Designing a minibinder for a universal stress protein

The target is a universal stress protein from Ferroplasmaceae, or possibly one domain of it.

Target sequence: MKVLVSYDGSEGAREALKYALELKCTVDEYYIVYVIPTIVGISASFDSYIPQSVYEGQDKTADQILEKAKKVLDKEEAKYELIKISSNGEEIPKIILKTAEEKGINLIVTGTRKLHGFSKLILGSVSSGIIAHSNIPVTVVPPKE

The binder has 63 residues and meets the target with two helices.

Starting design: QAYTLSDAIARLERLRADLARIFAEPFGPPNPEFEEDARLARKQLAGLGRVIERLRRERRRRQ

Backbone model:
Amino acid sequence: MKVLVSYDGSEGAREALKYALELKCTVDEYYIVYVIPTIVGISASFDSYIPQSVYEGQDKTADQILEKAKKVLDKEEAKYELIKISSNGEEIPKIILKTAEEKGINLIVTGTRKLHGFSKLILGSVSSGIIAHSNIPVTVVPPKE
Amino acid sequence: QAYTLSDAIARLERLRADLARIFAEPFGPPNPEFEEDARLARKQLAGLGRVIERLRRERRRRQ
């Protein structure tokens, strides 16, 4: 089975990765996807006011996030691919679903947040968009505590 | 961790049951967002059911 984890470095994403690794005996390969968000989704004239160092900072942040996932995957001796994608104005759920189709994914795993003091789970706009539009099975993983 | 196919199936069955229980709990006053959450919950549970059945078929094939 091929599993995609939508991984933004949040606590929910880290718990989702840990859960996905508990299924390791059924998983041929993990695909860990981070999508770099668009700073400005407006005309190129607005883009000219953003320093290059901001774009370099986003790329460095993406590398740091994926490196943390890599450490967990290596410790579990899992087979994986780390995927860093710039959004370029596309919606993040759409990018994730396109990647899942291209890689032949059988299950998409994403994190969520628990509302403090309640059992209700909070689906972010990315998680909701993935679930709503996916033809591939999608699950959230409840955070601990 | 899940070291056998049966262990992985059991973990997914537990997750599906836990999510079903969480999504069945009512919250505060009714609103349209609750209905969309319920729809997405049902879609997730159905998807997990398909993965579990795929793995059950795989387990039968190995035996």

The site on the target spans helix residues such as Y19, E22, L23 and I131, strand residues such as M1, T139 and V140, and loop residues such as K120, L121 and P142. All structures and binding outcomes here are computed, not measured. Each variant is compared with the working design, the best one so far, which at first is the starting design. Changes are always to the binder.

Problem: L12, in the binder's first helix, rests against target Y19 and L23. What verdict would you give L12->Y for binding?

Solution: Unfavourable; predicted binding drops sharply. The variant has no reliable bound position, perhaps because the aromatic ring is too large for the space leucine fills.

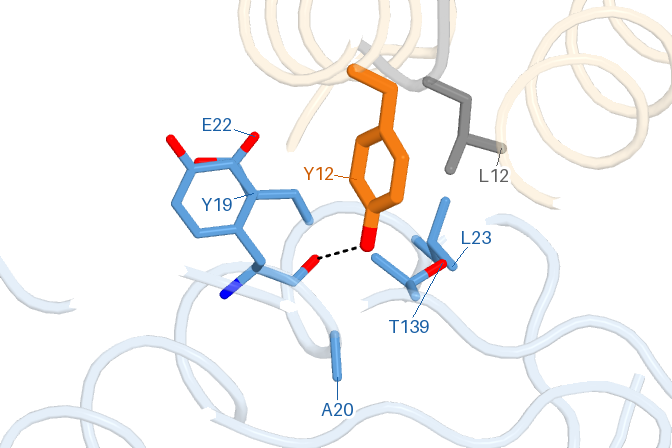
L12->Y near target Y19, E22 and L23, with the old side chain gray, the new one orange and target residues blue. In every panel, a dashed line is a polar contact in that particular model; a bond that most other predictions lack is treated as absent in the text.

Problem: Binder L15, in the first helix, touches target Y19 and P142. Where does L15->I stand relative to the working design?

Solution: Far behind in predicted binding, with no dependable placement on the target. Isoleucine is as large and oily as leucine but branches nearer the backbone, so shape probably matters here.

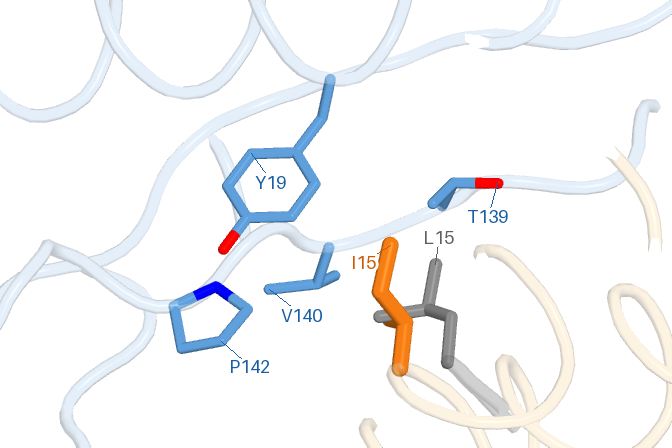
L15->I beside target Y19, T139, V140 and P142.

Problem: V51, in the binder's second helix, lies against target M1 and P137. Is binding better after V51->A, or not?

Solution: Not better; it is predicted to be much worse, and the docking becomes uncertain. Alanine likely leaves this nonpolar patch poorly covered.

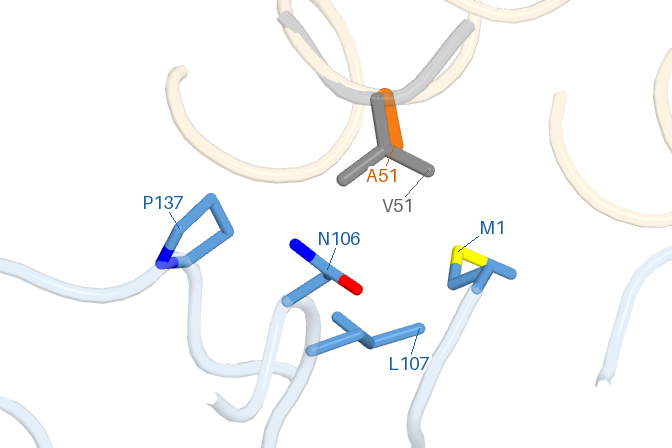
V51->A, laid onto the earlier design's pose, near target M1, L107 and P137.

Problem: Binder A8, in the first helix, just grazes target L23, C25 and T26. Does A8->M tend to improve or spoil binding?

Solution: It tends to spoil it badly in the prediction, and no clear complex emerges. A light contact need not mean spare room, and the long methionine may crowd the target helix.

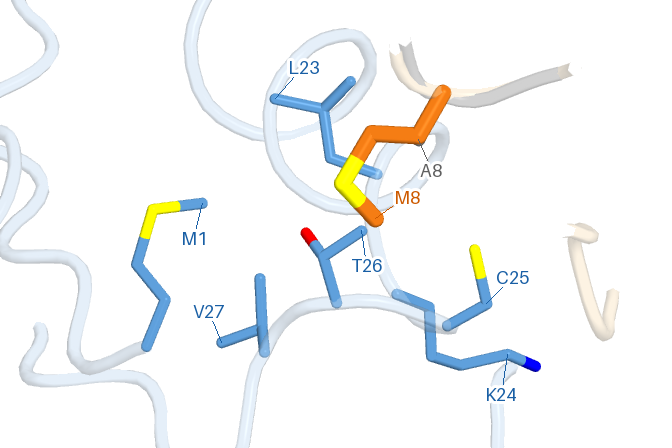
A8->M, laid onto the earlier design's pose, near target L23, C25 and T26.

Problem: Binder A2, in the opening loop, shares a backbone-to-backbone hydrogen bond with target E22. Claim: A2->Y makes a better binder. Agree or disagree?

Solution: Disagree; it is predicted to bind worse. Tyrosine finds no lasting contact, and binder E25 loses its hydrogen bond to target S119. The bulky ring may be awkward here, though the contacts alone do not settle the cause.

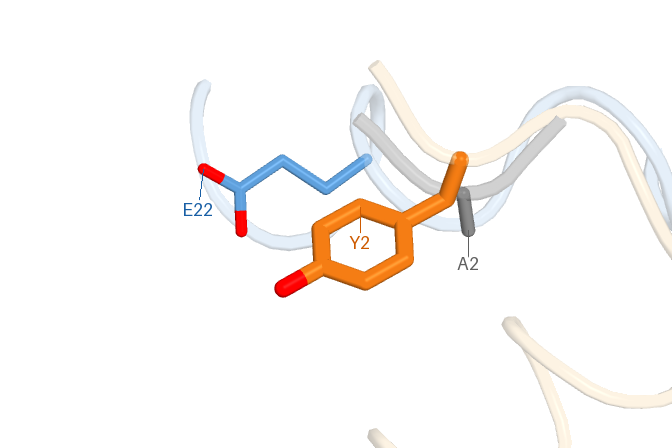
A2->Y beside target E22.

Problem: Binder K43, in the second helix, leans on target I131 and hydrogen-bonds to the backbone of target I131, A132 and S134. What is your verdict on K43->E?

Solution: Strongly unfavourable for predicted binding, with no trustworthy bound arrangement. Lysine can donate hydrogen bonds to the carbonyl oxygens at the end of a helix. Glutamate cannot, and its negative charge is probably repelled there.

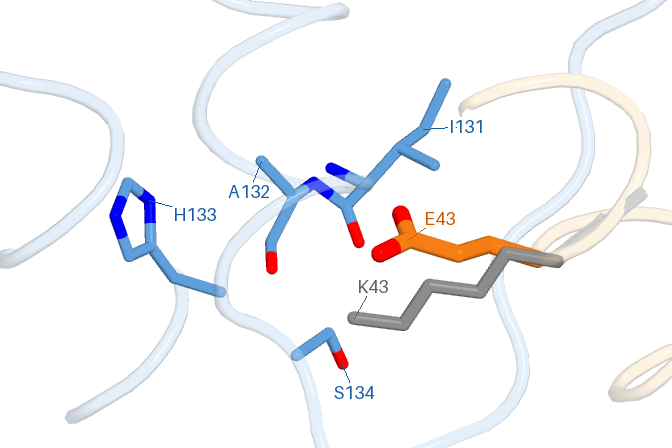
K43->E, laid onto the earlier design's pose, near target I131, A132, H133 and S134.

Problem: Binder L48, in the second helix, sits against target T139. Where does L48->I stand against the working design?

Solution: Far behind in computed binding, and its position on the target is unresolved. Isoleucine's earlier branch may keep the helix from lying snugly on the target strand.

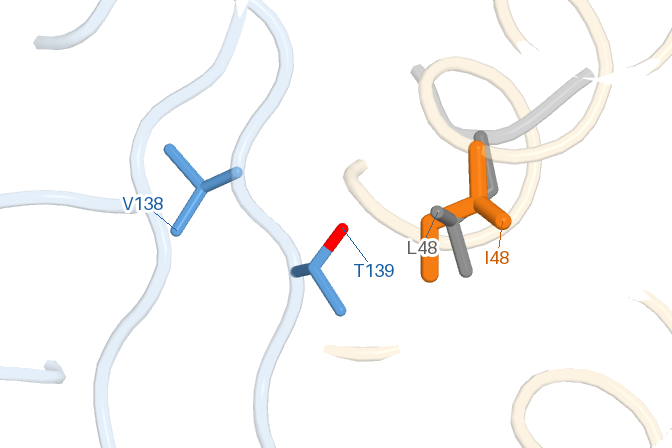
L48->I beside target V138 and T139.

Problem: Binder L12 still contacts target Y19 and L23. Is binding better after L12->N, or not?

Solution: No, the prediction is much worse, with no convincing fit. Asparagine is roughly leucine's size but polar. Together with the tyrosine result, this suggests the spot needs both moderate size and a nonpolar surface.

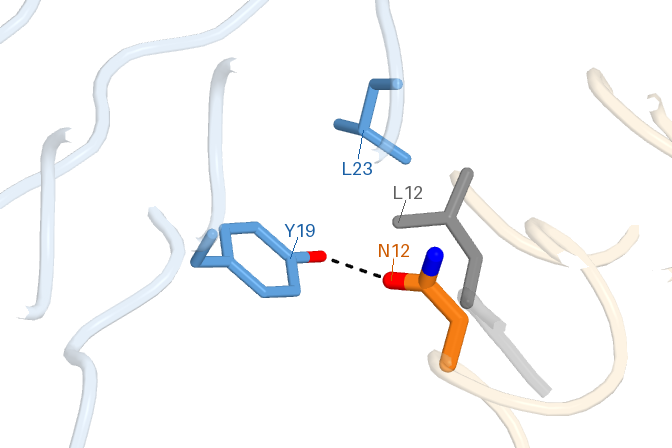
L12->N beside target Y19 and L23.

Problem: Binder R11, in the first helix, lies along target E22, forms a salt bridge with it, and has a backbone hydrogen bond to target Y19. Would R11->Y improve or spoil binding?

Solution: It is expected to spoil it severely, and the binder cannot be placed with confidence. Tyrosine has no positive charge to pair with the target's glutamate, which is a likely cause.

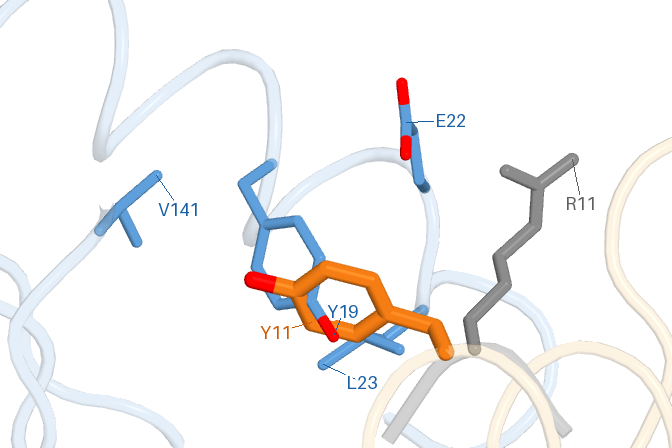
R11->Y, laid onto the earlier design's pose, near target Y19, E22 and L23.

Problem: Binder A2 still has its backbone hydrogen bond to target E22. Claim: A2->P beats the working design. Agree or disagree?

Solution: Disagree; predicted binding is about equal, so the starting design stays. Proline makes no steady contact, binder E25 lets go of target S119, and binder L19 gains a contact with target V140. The same hydrogen bonds vanish as with tyrosine, so neither seems essential.

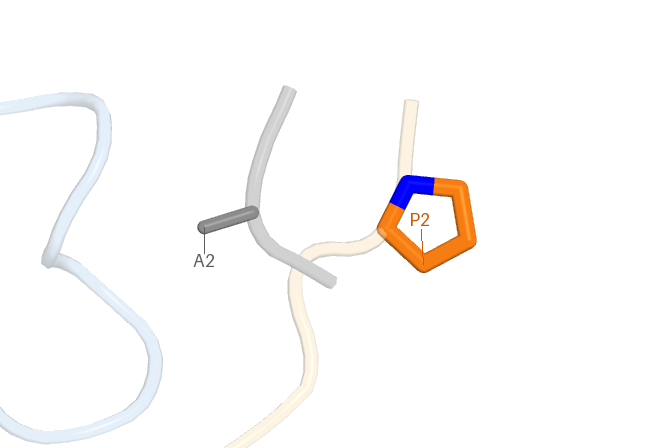
A2->P, with the old binder laid onto the new pose and no target residue close enough to draw.

Problem: Binder D37, in the second helix, forms a salt bridge with target K120. What verdict would you give D37->E?

Solution: Favourable; predicted binding goes up, and the change enters the working design. Glutamate makes the same salt bridge, so the contacts do not explain the gain. Its extra length may ease the reach to the lysine.

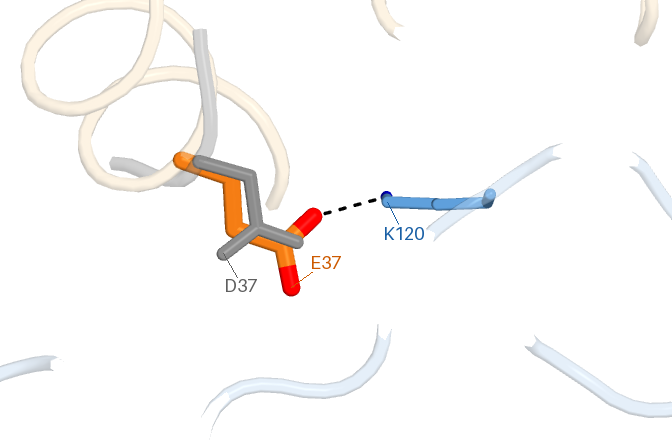
D37->E beside target K120.

Problem: Binder P26, near the end of the first helix, has no consistent contact with the target. Where does P26->Q stand relative to the working design?

Solution: Ahead in predicted binding, and it is carried forward. Glutamine rests on target K120 and hydrogen-bonds to the backbone of target L121, while binder Q1 gains a hydrogen bond to target E76. The new hold on the loop seems to outweigh what is lost: binder E37's salt bridge, and the packing of binder F27 and Q44 against target F118 and V140, respectively.

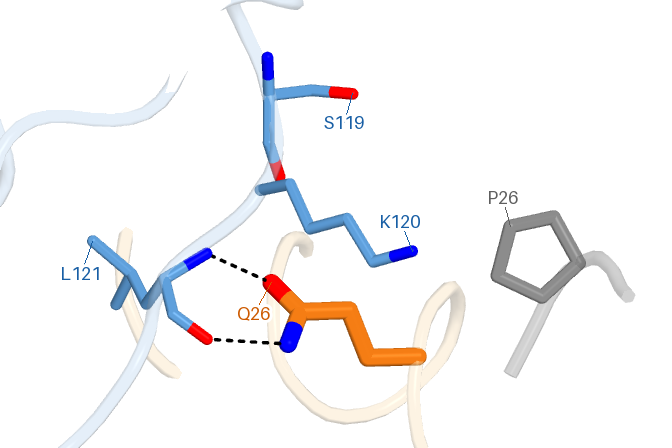
P26->Q near target S119, K120 and L121, with the old binder laid onto the new pose.

Problem: Binder Q44, in the second helix, touches target I131 and hydrogen-bonds to the backbone of target V140. Is binding better after Q44->N, or not?

Solution: No, it is modelled as far worse. Asparagine keeps the hydrogen bond but loses the packing against target I131, while binder V51 picks up target L107. The lost nonpolar contact may matter more than the retained bond.

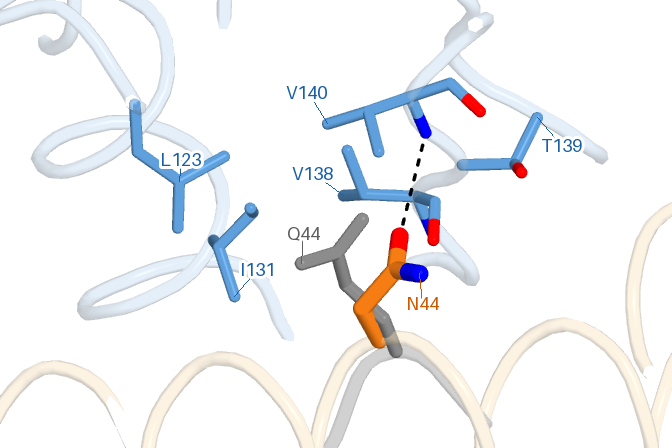
Q44->N among target L123, I131 and V140.

Problem: In the working design, F23 of the first helix only brushes target L121. Does F23->I tend to improve or spoil binding?

Solution: It spoils predicted binding by a wide margin. Isoleucine also brushes target L121, and binder I22 and Q44 even gain contacts with target K120 and V140, respectively. These contacts do not explain the drop; possibly the ring supports the binder's own fold.

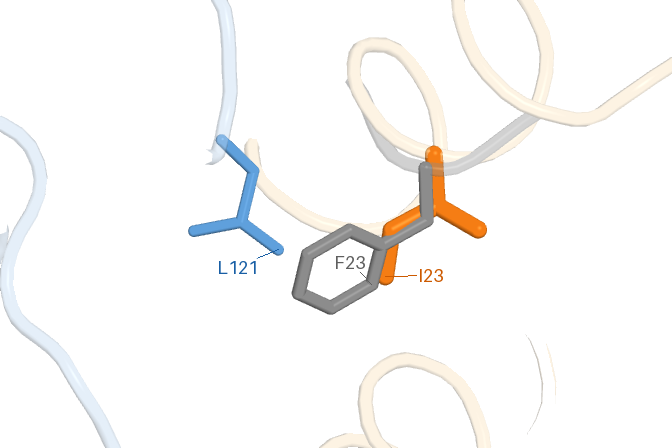
F23->I beside target L121.

Problem: Binder L19, in the first helix, lies against target P142. Claim: L19->F makes a better binder. Agree or disagree?

Solution: Disagree; it is predicted to bind far worse. The ring reaches target L121, V140 and P142, but binder Q1 and A2 lose their hydrogen bonds to target E76 and E22, and binder Q44 comes off target I131. The added bulk may shift the whole binder.

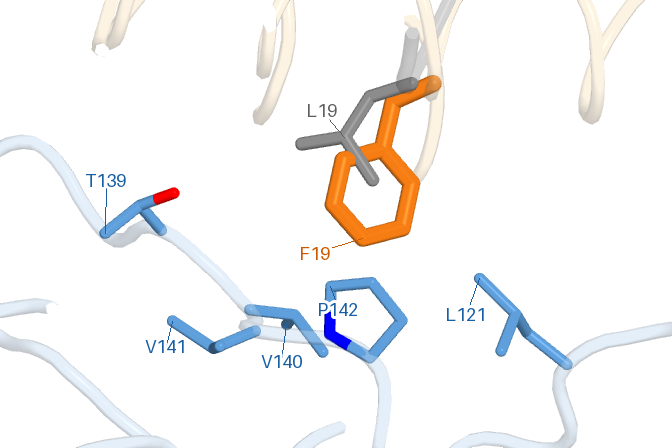
L19->F among target L121, V140 and P142.

Problem: Binder L40, in the second helix, nestles against target S128, I131 and A132. What is your verdict on L40->V?

Solution: Unfavourable; computed binding falls steeply, leaving no well-defined complex. Valine is probably too short to fill this spot, and it is also less suited to helices.

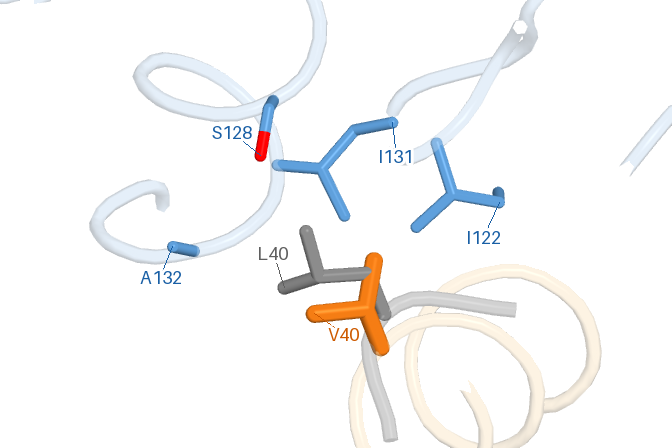
L40->V near target S128, I131 and A132.

Problem: Binder Q44 still touches target I131 and bonds to the backbone of target V140. Where does Q44->V stand against the working design?

Solution: Ahead in predicted binding, and the change is kept. Valine gives up the hydrogen bond but stays against target I131, and binder F23 settles onto target L121. Asparagine makes the opposite trade, so nonpolar packing appears to be what counts here.

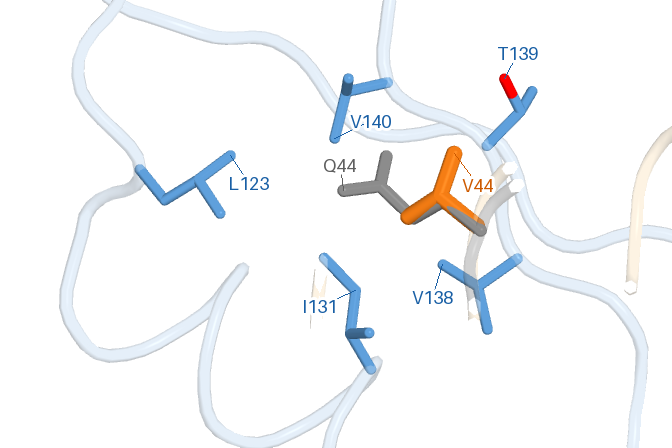
Q44->V among target L123, I131 and V140.

Problem: Binder L15 now touches target Y19, T139 and P142. Is binding better after L15->Y, or not?

Solution: No, it is predicted to be worse. Tyrosine keeps those contacts and adds hydrogen bonds to target T139 and the backbone of target V140 and V141, while binder L40 gains target L123. However, binder R11 loses its hydrogen bond to target Y19 and its packing on target E22, and binder L19 leaves target V140. Fitting the ring seems to unsettle its neighbours.

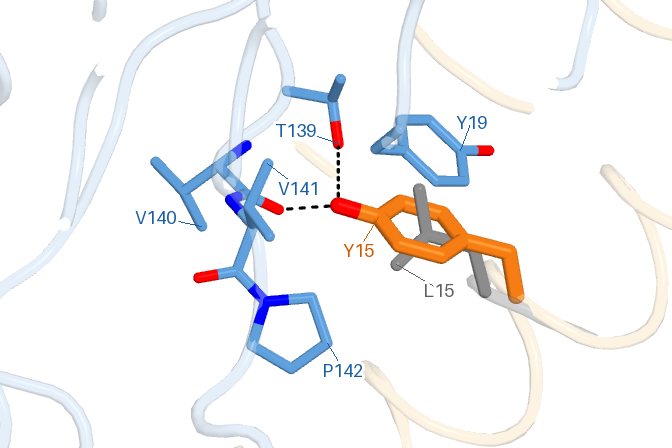
L15->Y among target Y19, T139, V140, V141 and P142.

Problem: With binder L15 still spanning target Y19, T139 and P142, would L15->V improve or spoil binding?

Solution: It tends to spoil it in the prediction. Valine reaches only target Y19, and binder A2 and R11 lose their backbone hydrogen bonds to target E22 and Y19. Smaller, larger and differently branched replacements all fall behind, suggesting a close fit to leucine.

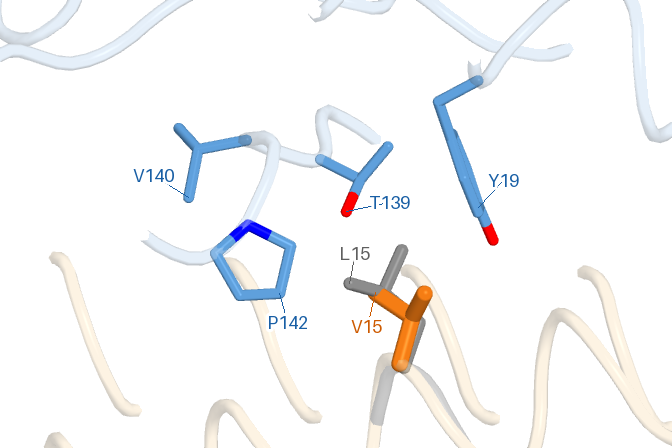
L15->V near target Y19, T139 and P142.

The best design overall carries D37->E + P26->Q + Q44->V. It is predicted to bind far better than the start, and its interface is modelled with confidence.

Final design: QAYTLSDAIARLERLRADLARIFAEQFGPPNPEFEEEARLARKVLAGLGRVIERLRRERRRRQ

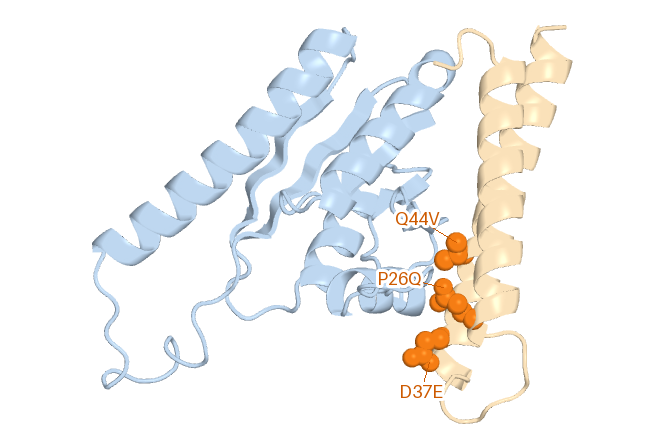
The whole final complex, with the target pale blue, the binder pale orange and the side chains that differ from the start as orange spheres.

For this target, the predictions favour a closely fitted nonpolar core. On the binder's first helix, that means leucines at 12, 15 and 19, together covering target Y19, L23, T139, V140 and P142, with phenylalanine at 23 beside target L121. On the second, it means leucine at 40 and valine at 44 against target I131, leucine at 48 on target T139, and valine at 51 on target M1, L107 and P137.

Around that core, they favour arginine at binder position 11 for target E22, lysine at 43 for the backbone near target A132, and glutamine at 26 for the target's K120 and L121 loop. Glutamate is preferred to aspartate at 37, although its salt bridge is absent from the final design.

They argue against adding bulk at binder positions 2, 8, 12, 15 or 19, shortening 15, 40 or 51, using isoleucine at 15, 23 or 48, placing asparagine at 12 or 44, and giving up the positive side chains at 11 or 43. Extra contacts at one position are not expected to help when they loosen the fit elsewhere.